# Fitting an antibody Fv to a high-potential iron-sulfur protein

How does an antibody grip a surface that mixes acidic side chains, nonpolar patches and exposed backbone? This site on the high-potential iron-sulfur protein of Leptospira spreads all three across short helices and loops.

Target: MGFITKLVAEKKTSAPLPDGLHPVSESDPTAKALGFHQDAKQTDFNLYPERKEPGSKNQFCIHCAQFTKIDENWGKCNIISSGLVSTKGWCSAWSQRT

Starting Fv: VH: QVQLQESGPGLVKPSETLSLTCTVSGYSIDIARHINWIRQPFGKGLEWMGYILGEILTQFNPSLKNRVTISRDTSKNQFSLKLSSVTAADTAVYYCARGFSRNVIAYWGQGTTVTVSS VL: DIQMTQSPSSLSASVGDRVTITCRASQDIIDQLNWYQQKPGKAPKLLIYYAEYLRSGVPSRFSGSGSGTDYTFTISSLQPEDIATYFCQQNIRFPTTFGGGTKLEIK

Co-folded model of the target and the binder:
């Protein structure tokens, strides 16, 4: 009777998080009110058709006036402050960094 | 189709408070958007007065020296503007307007004329 | 406050002419410049945003260009319906400010 060795596949994570910090929750009331998504491609274009305009193609959190970078994937937002926002995120309060 | 319609008294006496309502159709104002108030004195340029963004943020033009209040009533799908201590210099057409983003003003109301006079 | 200086303040041109209006900001505004058309008795209408992007549904004869402090609005071939006052607006610095306008008439 032989032994069967079971390999457990490791689950991939999207991006590593800084110590002790968490992404903005999907239930965050401010994030919901602003149509925020961690991936701008997931924006509800029925509610925010302006995100499809050619002039909006570079609108990401990393280019936003409210964004402070932590690393290549994450930062803090002055408006959605309950957690981290992705550099590739978007919300309807986006404004150009000065 | 997004529509904004201003309403309120066309005549206001000096030192009183100007009060206007912006009625919104075509979307629920529970969804936070930058709603701006912009005025235009006769024969002059446009002056941004301020905006409200849901229950999240308000900003007002410093030139109006704390005379401006912008609020909303989600049950009526309405925004309100109050301008206190008015003078003849406050005579203008007043617009409520919604942006694509903060101040890219894509949707304008028809405007309402307010005259400040005894 | 950023001051926006438009030139000229008024302009008369013939149908089919190329019309150019300029807008100068007192500081670099990083292409955060919008153009509006206002016909008599009407609210302003957004034509161009972020210096160069044409709003959906605006005729292609309208265009914008520029960078830094100097921006240009062009009508490639003036039509009778283009009689209006045109305004620029910066939207990078608080508070947002408008140019004084350019009144365009057909001669």
């Amino acid at each position: 009777m032989g032994f069967i060795t079971k390999l457990v596949a490791e689950k991939k994570t999207s991006a590593p998080l800084p110590d002790g910090l968490h992404p903005v929750s999907e239930s965050d009331p401010t994030a919901k009110a602003l149509g925020f998504h961690q991936d701008a491609k997931q924006t509800d274009f029925n509610l925010y058709p302006e995100r499809k305009e050619p002039g909006s193609k570079n609108q990401f959190c990393i280019h936003c006036a409210q964004f402070t970078k932590i690393d290549e994937n994450w930062g803090k937002c002055n408006i959605i402050s309950s957690g981290l926002v992705s550099t590739k995120g978007w919300c309807s309060a986006w404004s150009q960094r000065t | 189709q997004v529509q904004l319609q201003e309403s309120g008294p066309g005549l206001v006496k000096p030192s009183e408070t100007l009060s206007l309502t912006c009625t919104v159709s075509g979307y629920s104002i529970d969804i936070a958007r930058h709603i701006n108030w912009i005025r235009q004195p006769f024969g002059k340029g446009l002056e941004w007065m301020g905006y409200i963004l849901g229950e999240i943020l308000t900003q007002f033009n410093p030139s109006l020296k704390n005379r401006v209040t912008i609020s909303r009533d989600t049950s009526k799908n309405q925004f309100s503007l109050k301008l206190s201590s008015v003078t003849a210099a406050d005579t203008a057409v007043y617009y409520c307007a919604r942006g694509f983003s903060r101040n890219v003003i894509a949707y304008w109301g028809q405007g309402t004329t307010v005259t400040v006079s005894s | 406050d950023i001051q926006m200086t438009q030139s000229p303040s008024s302009l008369s041109a013939s149908v089919g002419d190329r019309v150019t209006i300029t807008c100068r900001a007192s500081q670099d505004i990083i292409d955060q410049l919008n153009w509006y058309q206002q016909k008599p008795g009407k609210a302003p209408k957004l034509l161009i945003y972020y210096a160069e992007y044409l709003r959906s549904g605006v005729p292609s004869r309208f265009s914008g260009s520029g960078s830094g402090t100097d921006y240009t609005f062009t009508i490639s071939s003036l039509q009778p319906e283009d009689i209006a006052t045109y305004f620029c607006q910066q939207n990078i610095r608080f508070p947002t400010t408008f140019g004084g306008g350019t009144k365009l008439e057909i001669k």

Every structure and every effect on binding here is computed, not measured. Numbering is sequential along each chain. Binder residues are marked VH or VL, and unmarked residues belong to the target. The starting Fv is the first running best.

1. Might the VL Y49I variant be expected to bind the target more poorly? Yes, poorer binding is expected. VL Tyr49, a framework residue, lies against target Glu53 and Gly55, hydrogen-bonding to the former and to the backbone of the latter. The variant cannot be placed reliably, but isoleucine's lack of a side-chain donor is a plausible cause.

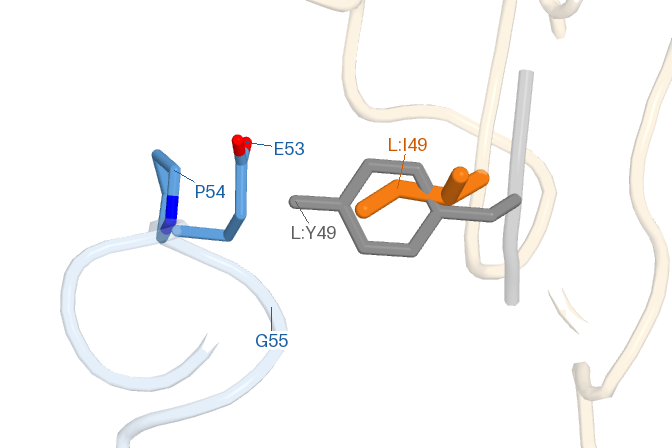
VL Y49I near Glu53, Pro54 and Gly55, with the old side chain gray, the new one orange and target residues blue. These views use one predicted model apiece and draw its polar contacts as dashes; some don't hold up in repeat predictions, and the text doesn't count them.

2. What would you expect from VH L53V with VL Y53W? Expect weaker binding. In CDR-H2, VH Leu53 touches Leu34, while in CDR-L2, VL Tyr53 covers Pro54 and Gly55. One side chain shrinks and the other grows, and with the new pose uncertain, neither can be singled out.

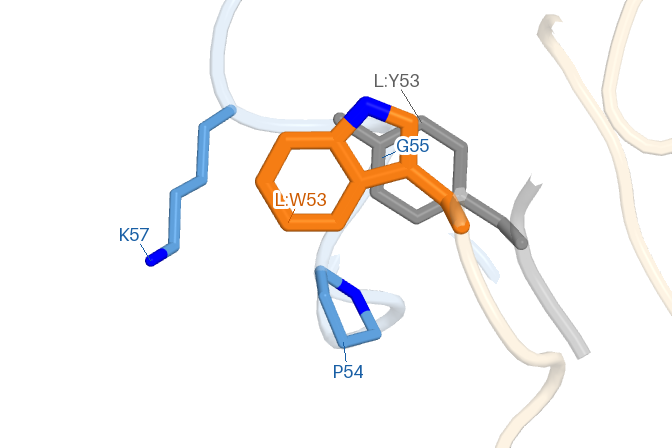
VL Y53W with target Pro54, Gly55 and Lys57.

3. Does VL Q32Y with VL Y50V help or hurt? It hurts predicted binding badly. VL Gln32 in CDR-L1 rests on Gln96, and VL Tyr50 in CDR-L2 meets Gly55 and hydrogen-bonds to Gln59. No dependable structure emerges. Valine cannot supply that bond, though the added bulk in CDR-L1 may also matter.

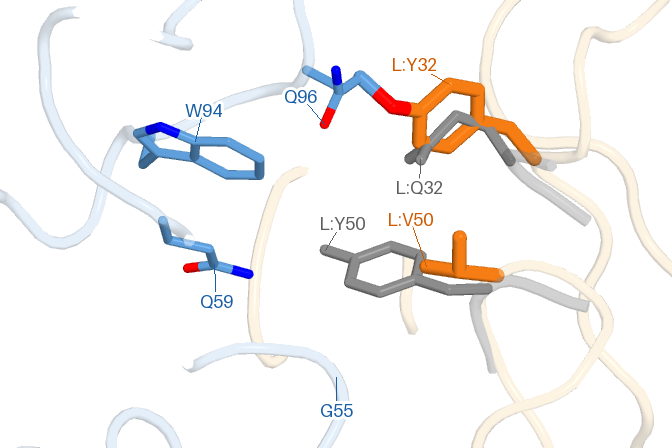
VL Q32Y and Y50V with target Gly55, Gln59, Trp94 and Gln96.

4. True or false: VL S56A with VL I92M is predicted to bind less tightly than the running best. True. VL Ser56 in CDR-L2 hydrogen-bonds to Glu53, and VL Ile92 in CDR-L3 contacts Gln96 and Thr98. The lost hydroxyl or the more flexible methionine could be responsible, but the variant's placement is too doubtful to tell.

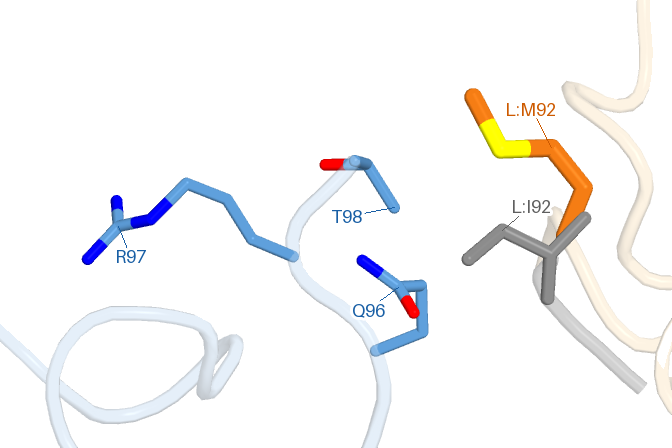
VL I92M with target Gln96, Arg97 and Thr98.

5. In which direction does VH L53I push predicted binding? Sharply downward, leaving no convincing pose. Isoleucine matches leucine in size but branches nearer the backbone. This suggests that the fit against Leu34 depends on shape as well as hydrophobicity.

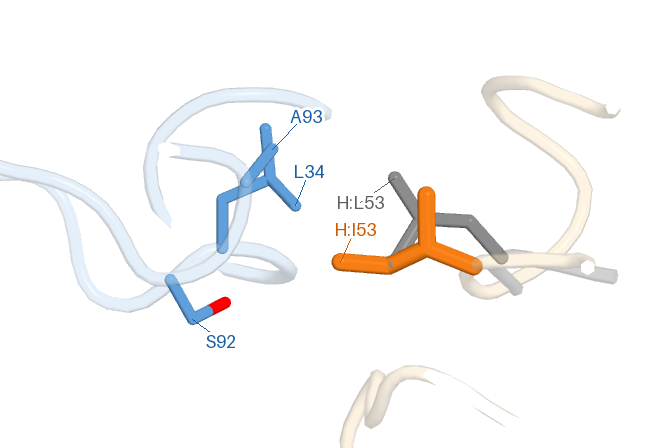
VH L53I with target Leu34, Ser92 and Ala93.

6. Does VH I31L with VL I92Q reduce binding? No, predicted binding holds. In CDR-H1, VH Leu31 keeps isoleucine's contact with Leu47 but loses Tyr48. VL Gln92 keeps Thr98 but loses Gln96, and VL Ile30 leaves Thr98. New VH contacts with Leu34, Ile79 and Ser95 may compensate. The starting Fv remains the running best.

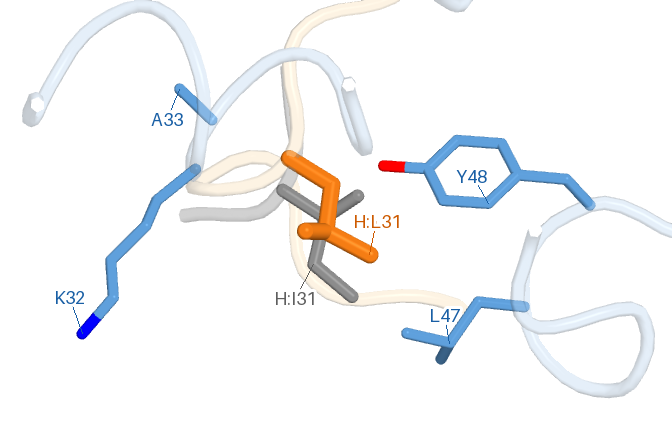
VH I31L with target Lys32, Ala33, Leu47 and Tyr48.

7. Might VH F100E be expected to bind more poorly? No; it should bind far better, and it becomes the running best. In CDR-H3, VH Phe100 lies against Glu50 and Glu53. Glutamate keeps only the Glu50 contact, bringing like charges close. Elsewhere, VH Ser101 gains a hydrogen bond to Gln59, while VL Ser56 loses its bond to Glu53. The loop may settle better without the ring, but these contacts do not explain so large a gain.

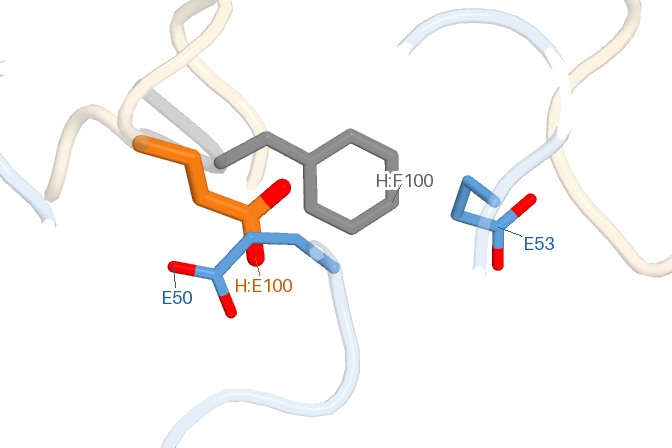
VH F100E with target Glu50 and Glu53.

8. What would you expect from VH R33K with VL R93E? Expect much weaker binding. In CDR-H1, lysine preserves arginine's salt bridge to Glu50, packing against Tyr48 and hydrogen bond to the Leu47 backbone. However, VH Ala32 leaves Ala33 for a backbone bond to Tyr48, and VH His34 loses Ala93. In CDR-L3, VL Arg93 only grazes Thr98, and glutamate finds no lasting partner. A shifted CDR-H1 may be the cost, although the charge reversal cannot be excluded.

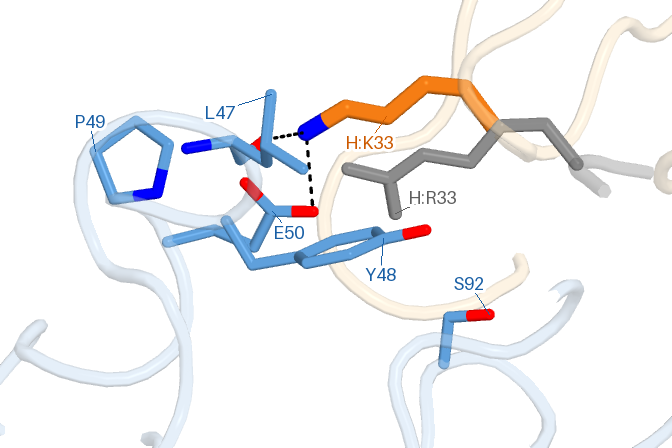
VH R33K with target Leu47, Tyr48 and Glu50.

9. Does VH S101T with VL I92L help or hurt? It helps predicted binding, and both swaps join the running best. VH Ser101 bonds to Gln59 and touches Trp90 and Ser92, whereas threonine, with its extra methyl, leans on Trp94. VL Leu92 retains Gln96 and Thr98, and VL Arg93 now settles against Thr98. Better packing is a reasonable inference, though neither swap is tested alone.

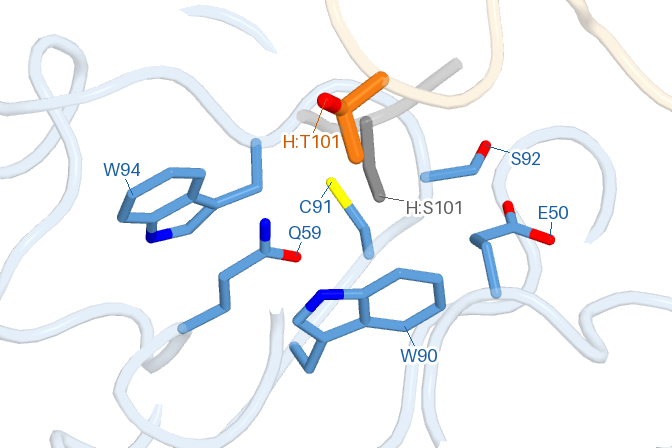
VH S101T with target Gln59, Trp90, Ser92 and Trp94.

10. True or false: VL Y50S with VL Y53L should bind less tightly than the running best. True, and by a wide predicted margin. The swaps remove the rings lying over Pro54 and Gly55, along with the tyrosine hydroxyl available to Gln59. Smaller side chains probably cover this helix poorly, but there is no trustworthy pose to confirm it.

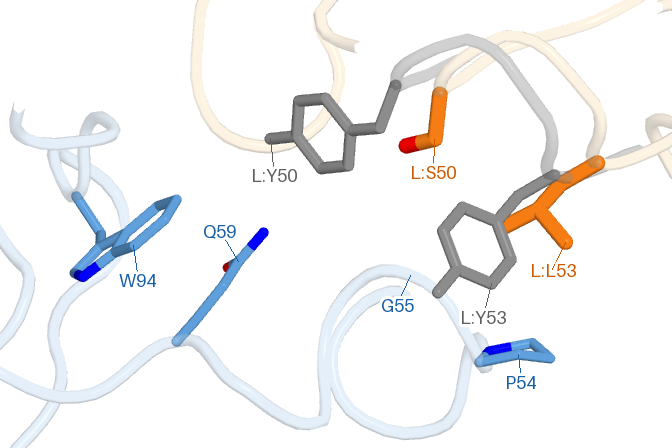
VL Y50S and Y53L with target Pro54, Gly55, Gln59 and Trp94.

11. In which direction does VH A32G push modelled binding? Steeply downward. Glycine keeps the backbone hydrogen bonds to Ala33 and Ser92 but loses alanine's packing against Ala33. The methyl group apparently matters, by filling space, steadying CDR-H1, or both.

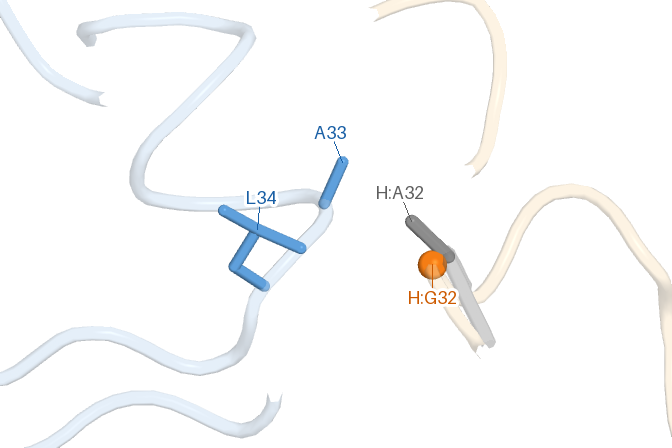
VH A32G with target Ala33 and Leu34.

12. Does VH T101S with VL Y49R reduce binding? Yes, the predicted loss is large. VH Ser101 touches Glu50 in place of Trp94. VL Arg49 forms a salt bridge with Glu53, replacing tyrosine's hydrogen bond and its Gly55 contact. Meanwhile VH Arg33 loses Tyr48 and its bridge to Glu50, and VH Ala32 stops packing against Ala33. The new charge pair seems not to repay the disruption of CDR-H1.

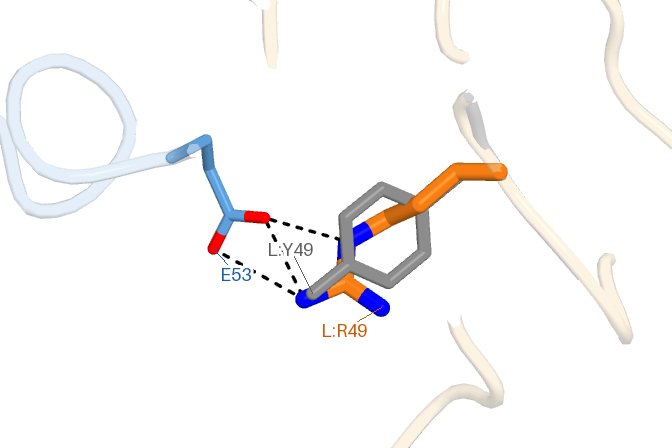
VL Y49R with target Glu53, the old binder laid onto the new pose.

13. Might VL N91G be expected to bind more poorly? Yes, far poorer binding is expected. VL Asn91 in CDR-L3 has no persistent target contact, and the variant's pose is unresolved, so contacts offer no explanation. Asparagine may support a loop shape that glycine loosens.

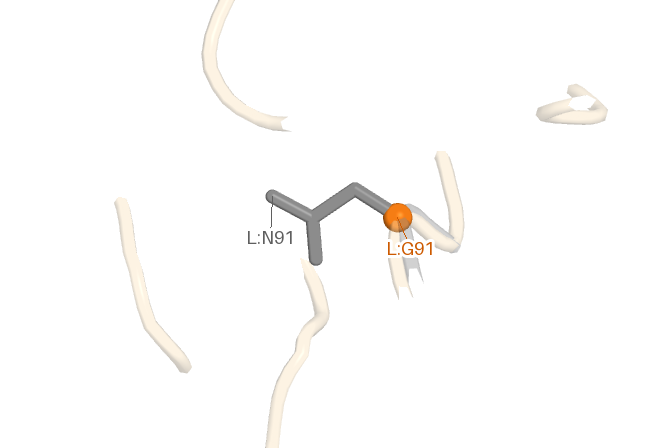
VL N91G laid onto the earlier design's pose, with no target residue close enough to draw.

14. What would you expect if VH L53I were applied to the present running best? Expect much weaker binding again. VH Leu53 still meets Leu34, and the isoleucine variant again finds no reliable placement. The changes in CDR-H3 and CDR-L3 do not seem to relax this shape preference.

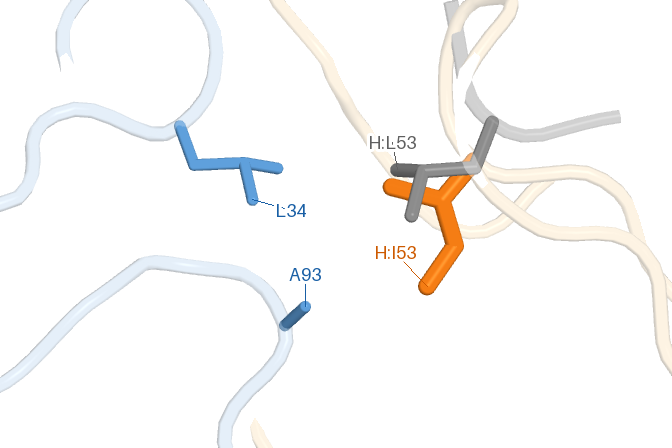
VH L53I with target Leu34 and Ala93.

15. Does VH R102G with VL R93K help or hurt? It is predicted to help, and both swaps enter the running best. In CDR-H3, glycine gives up arginine's contact with Ser95, keeps the backbone-to-backbone bond with Trp94 and adds another with Ser92. VH Thr101 now hydrogen-bonds to Glu50 through both backbone and side chain. VL Lys93 merely brushes Thr98, VH His34 loses Ala93, and VL Tyr49 loses Gly55. Glycine's flexibility may let the loop fit more closely, though its share of the gain is not isolated.

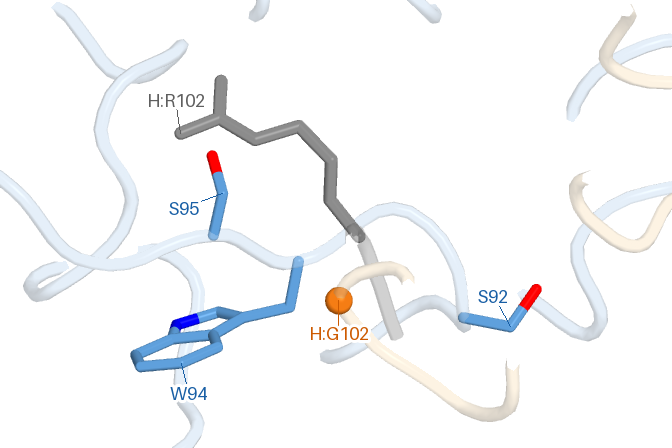
VH R102G with target Ser92, Trp94 and Ser95.

16. True or false: VL Y49K should bind less tightly than the running best. False; predicted binding is roughly equal, and tyrosine is kept. Lysine replaces the hydrogen bond to Glu53 with a salt bridge, while VH Glu100 comes near that same carboxylate, perhaps offsetting the benefit. Taken with the earlier isoleucine swap, this suggests that a polar partner for Glu53 matters more than a ring.

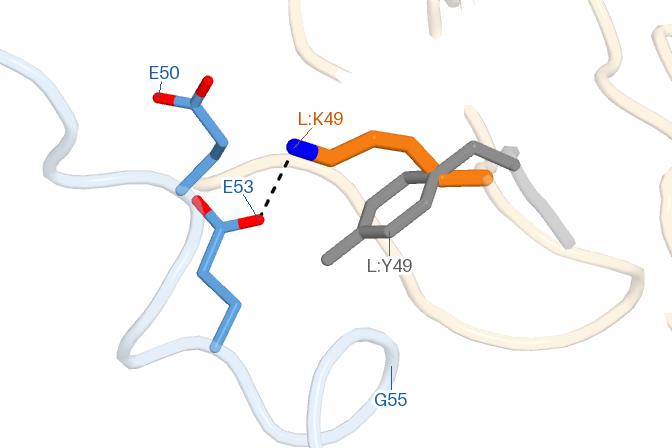
VL Y49K with target Glu50, Glu53 and Gly55.

17. In which direction does VH L53V alone push predicted binding? Downward. The shorter valine hardly reaches Leu34. VH Gly102 loses its backbone bond to Ser92 as VH Ala32 gains one, among other small shifts. Valine, like isoleucine, branches next to the backbone, so leucine's more distant fork appears to fit best.

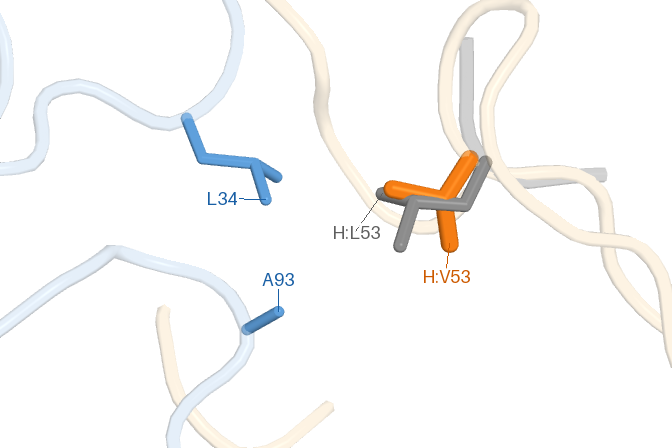
VH L53V with target Leu34 and Ala93.

18. Does VH R33Q with VL I30S reduce binding? Yes, computed binding falls greatly. Neutral glutamine abandons arginine's contacts with Leu47, Tyr48 and Glu50, and serine in CDR-L1 loses isoleucine's hold on Gln96 and Thr98. VH Arg98 takes up a salt bridge with Glu50, while VH Thr101 turns from Glu50 to Gln59 and Trp94. These replacements appear insufficient, and either swap could drive the loss.

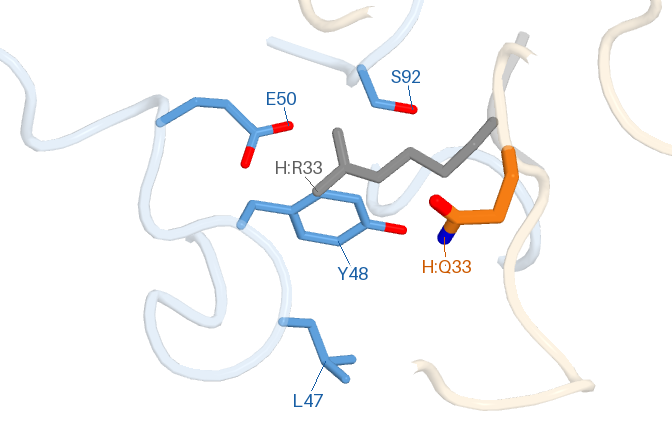
VH R33Q with target Leu47, Tyr48, Glu50 and Ser92.

The best design overall is variant 15, carrying VH F100E, S101T and R102G with VL I92L and R93K. Its interface is confidently modelled, and it is predicted to bind far better than the starting Fv.

Final Fv: VH: QVQLQESGPGLVKPSETLSLTCTVSGYSIDIARHINWIRQPFGKGLEWMGYILGEILTQFNPSLKNRVTISRDTSKNQFSLKLSSVTAADTAVYYCARGETGNVIAYWGQGTTVTVSS VL: DIQMTQSPSSLSASVGDRVTITCRASQDIIDQLNWYQQKPGKAPKLLIYYAEYLRSGVPSRFSGSGSGTDYTFTISSLQPEDIATYFCQQNLKFPTTFGGGTKLEIK

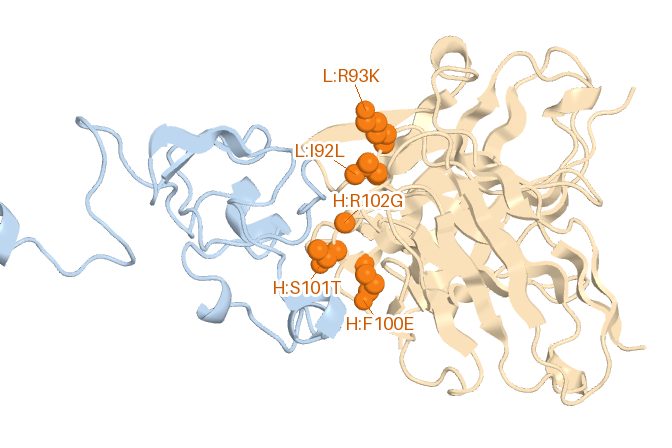
The whole final complex, with the target pale blue, the binder pale orange and side chains that differ from the start as orange spheres.

What does this target want from a binder? In VH, the predictions favor alanine at 32 against Ala33, leucine at 53 against Leu34, and arginine at 33 spanning Leu47, Tyr48 and Glu50. In CDR-H3 they favor glutamate over phenylalanine at 100, despite the nearby negative charge. Threonine at VH 101 and glycine at VH 102, each introduced alongside another swap, supply hydrogen bonds to Glu50 and to the backbone of Ser92 and Trp94.

In VL, they favor tyrosine or lysine at 49 for Glu53. On the less direct evidence of paired swaps, they also favor tyrosines at 50 and 53 over Pro54 and Gly55, and aliphatic side chains at 30 and 92 against Gln96 and Thr98. They advise against isoleucine or valine at VH 53, isoleucine at VL 49, and glycine at VH 32 or VL 91. A new salt bridge alone is no assurance of better predicted binding.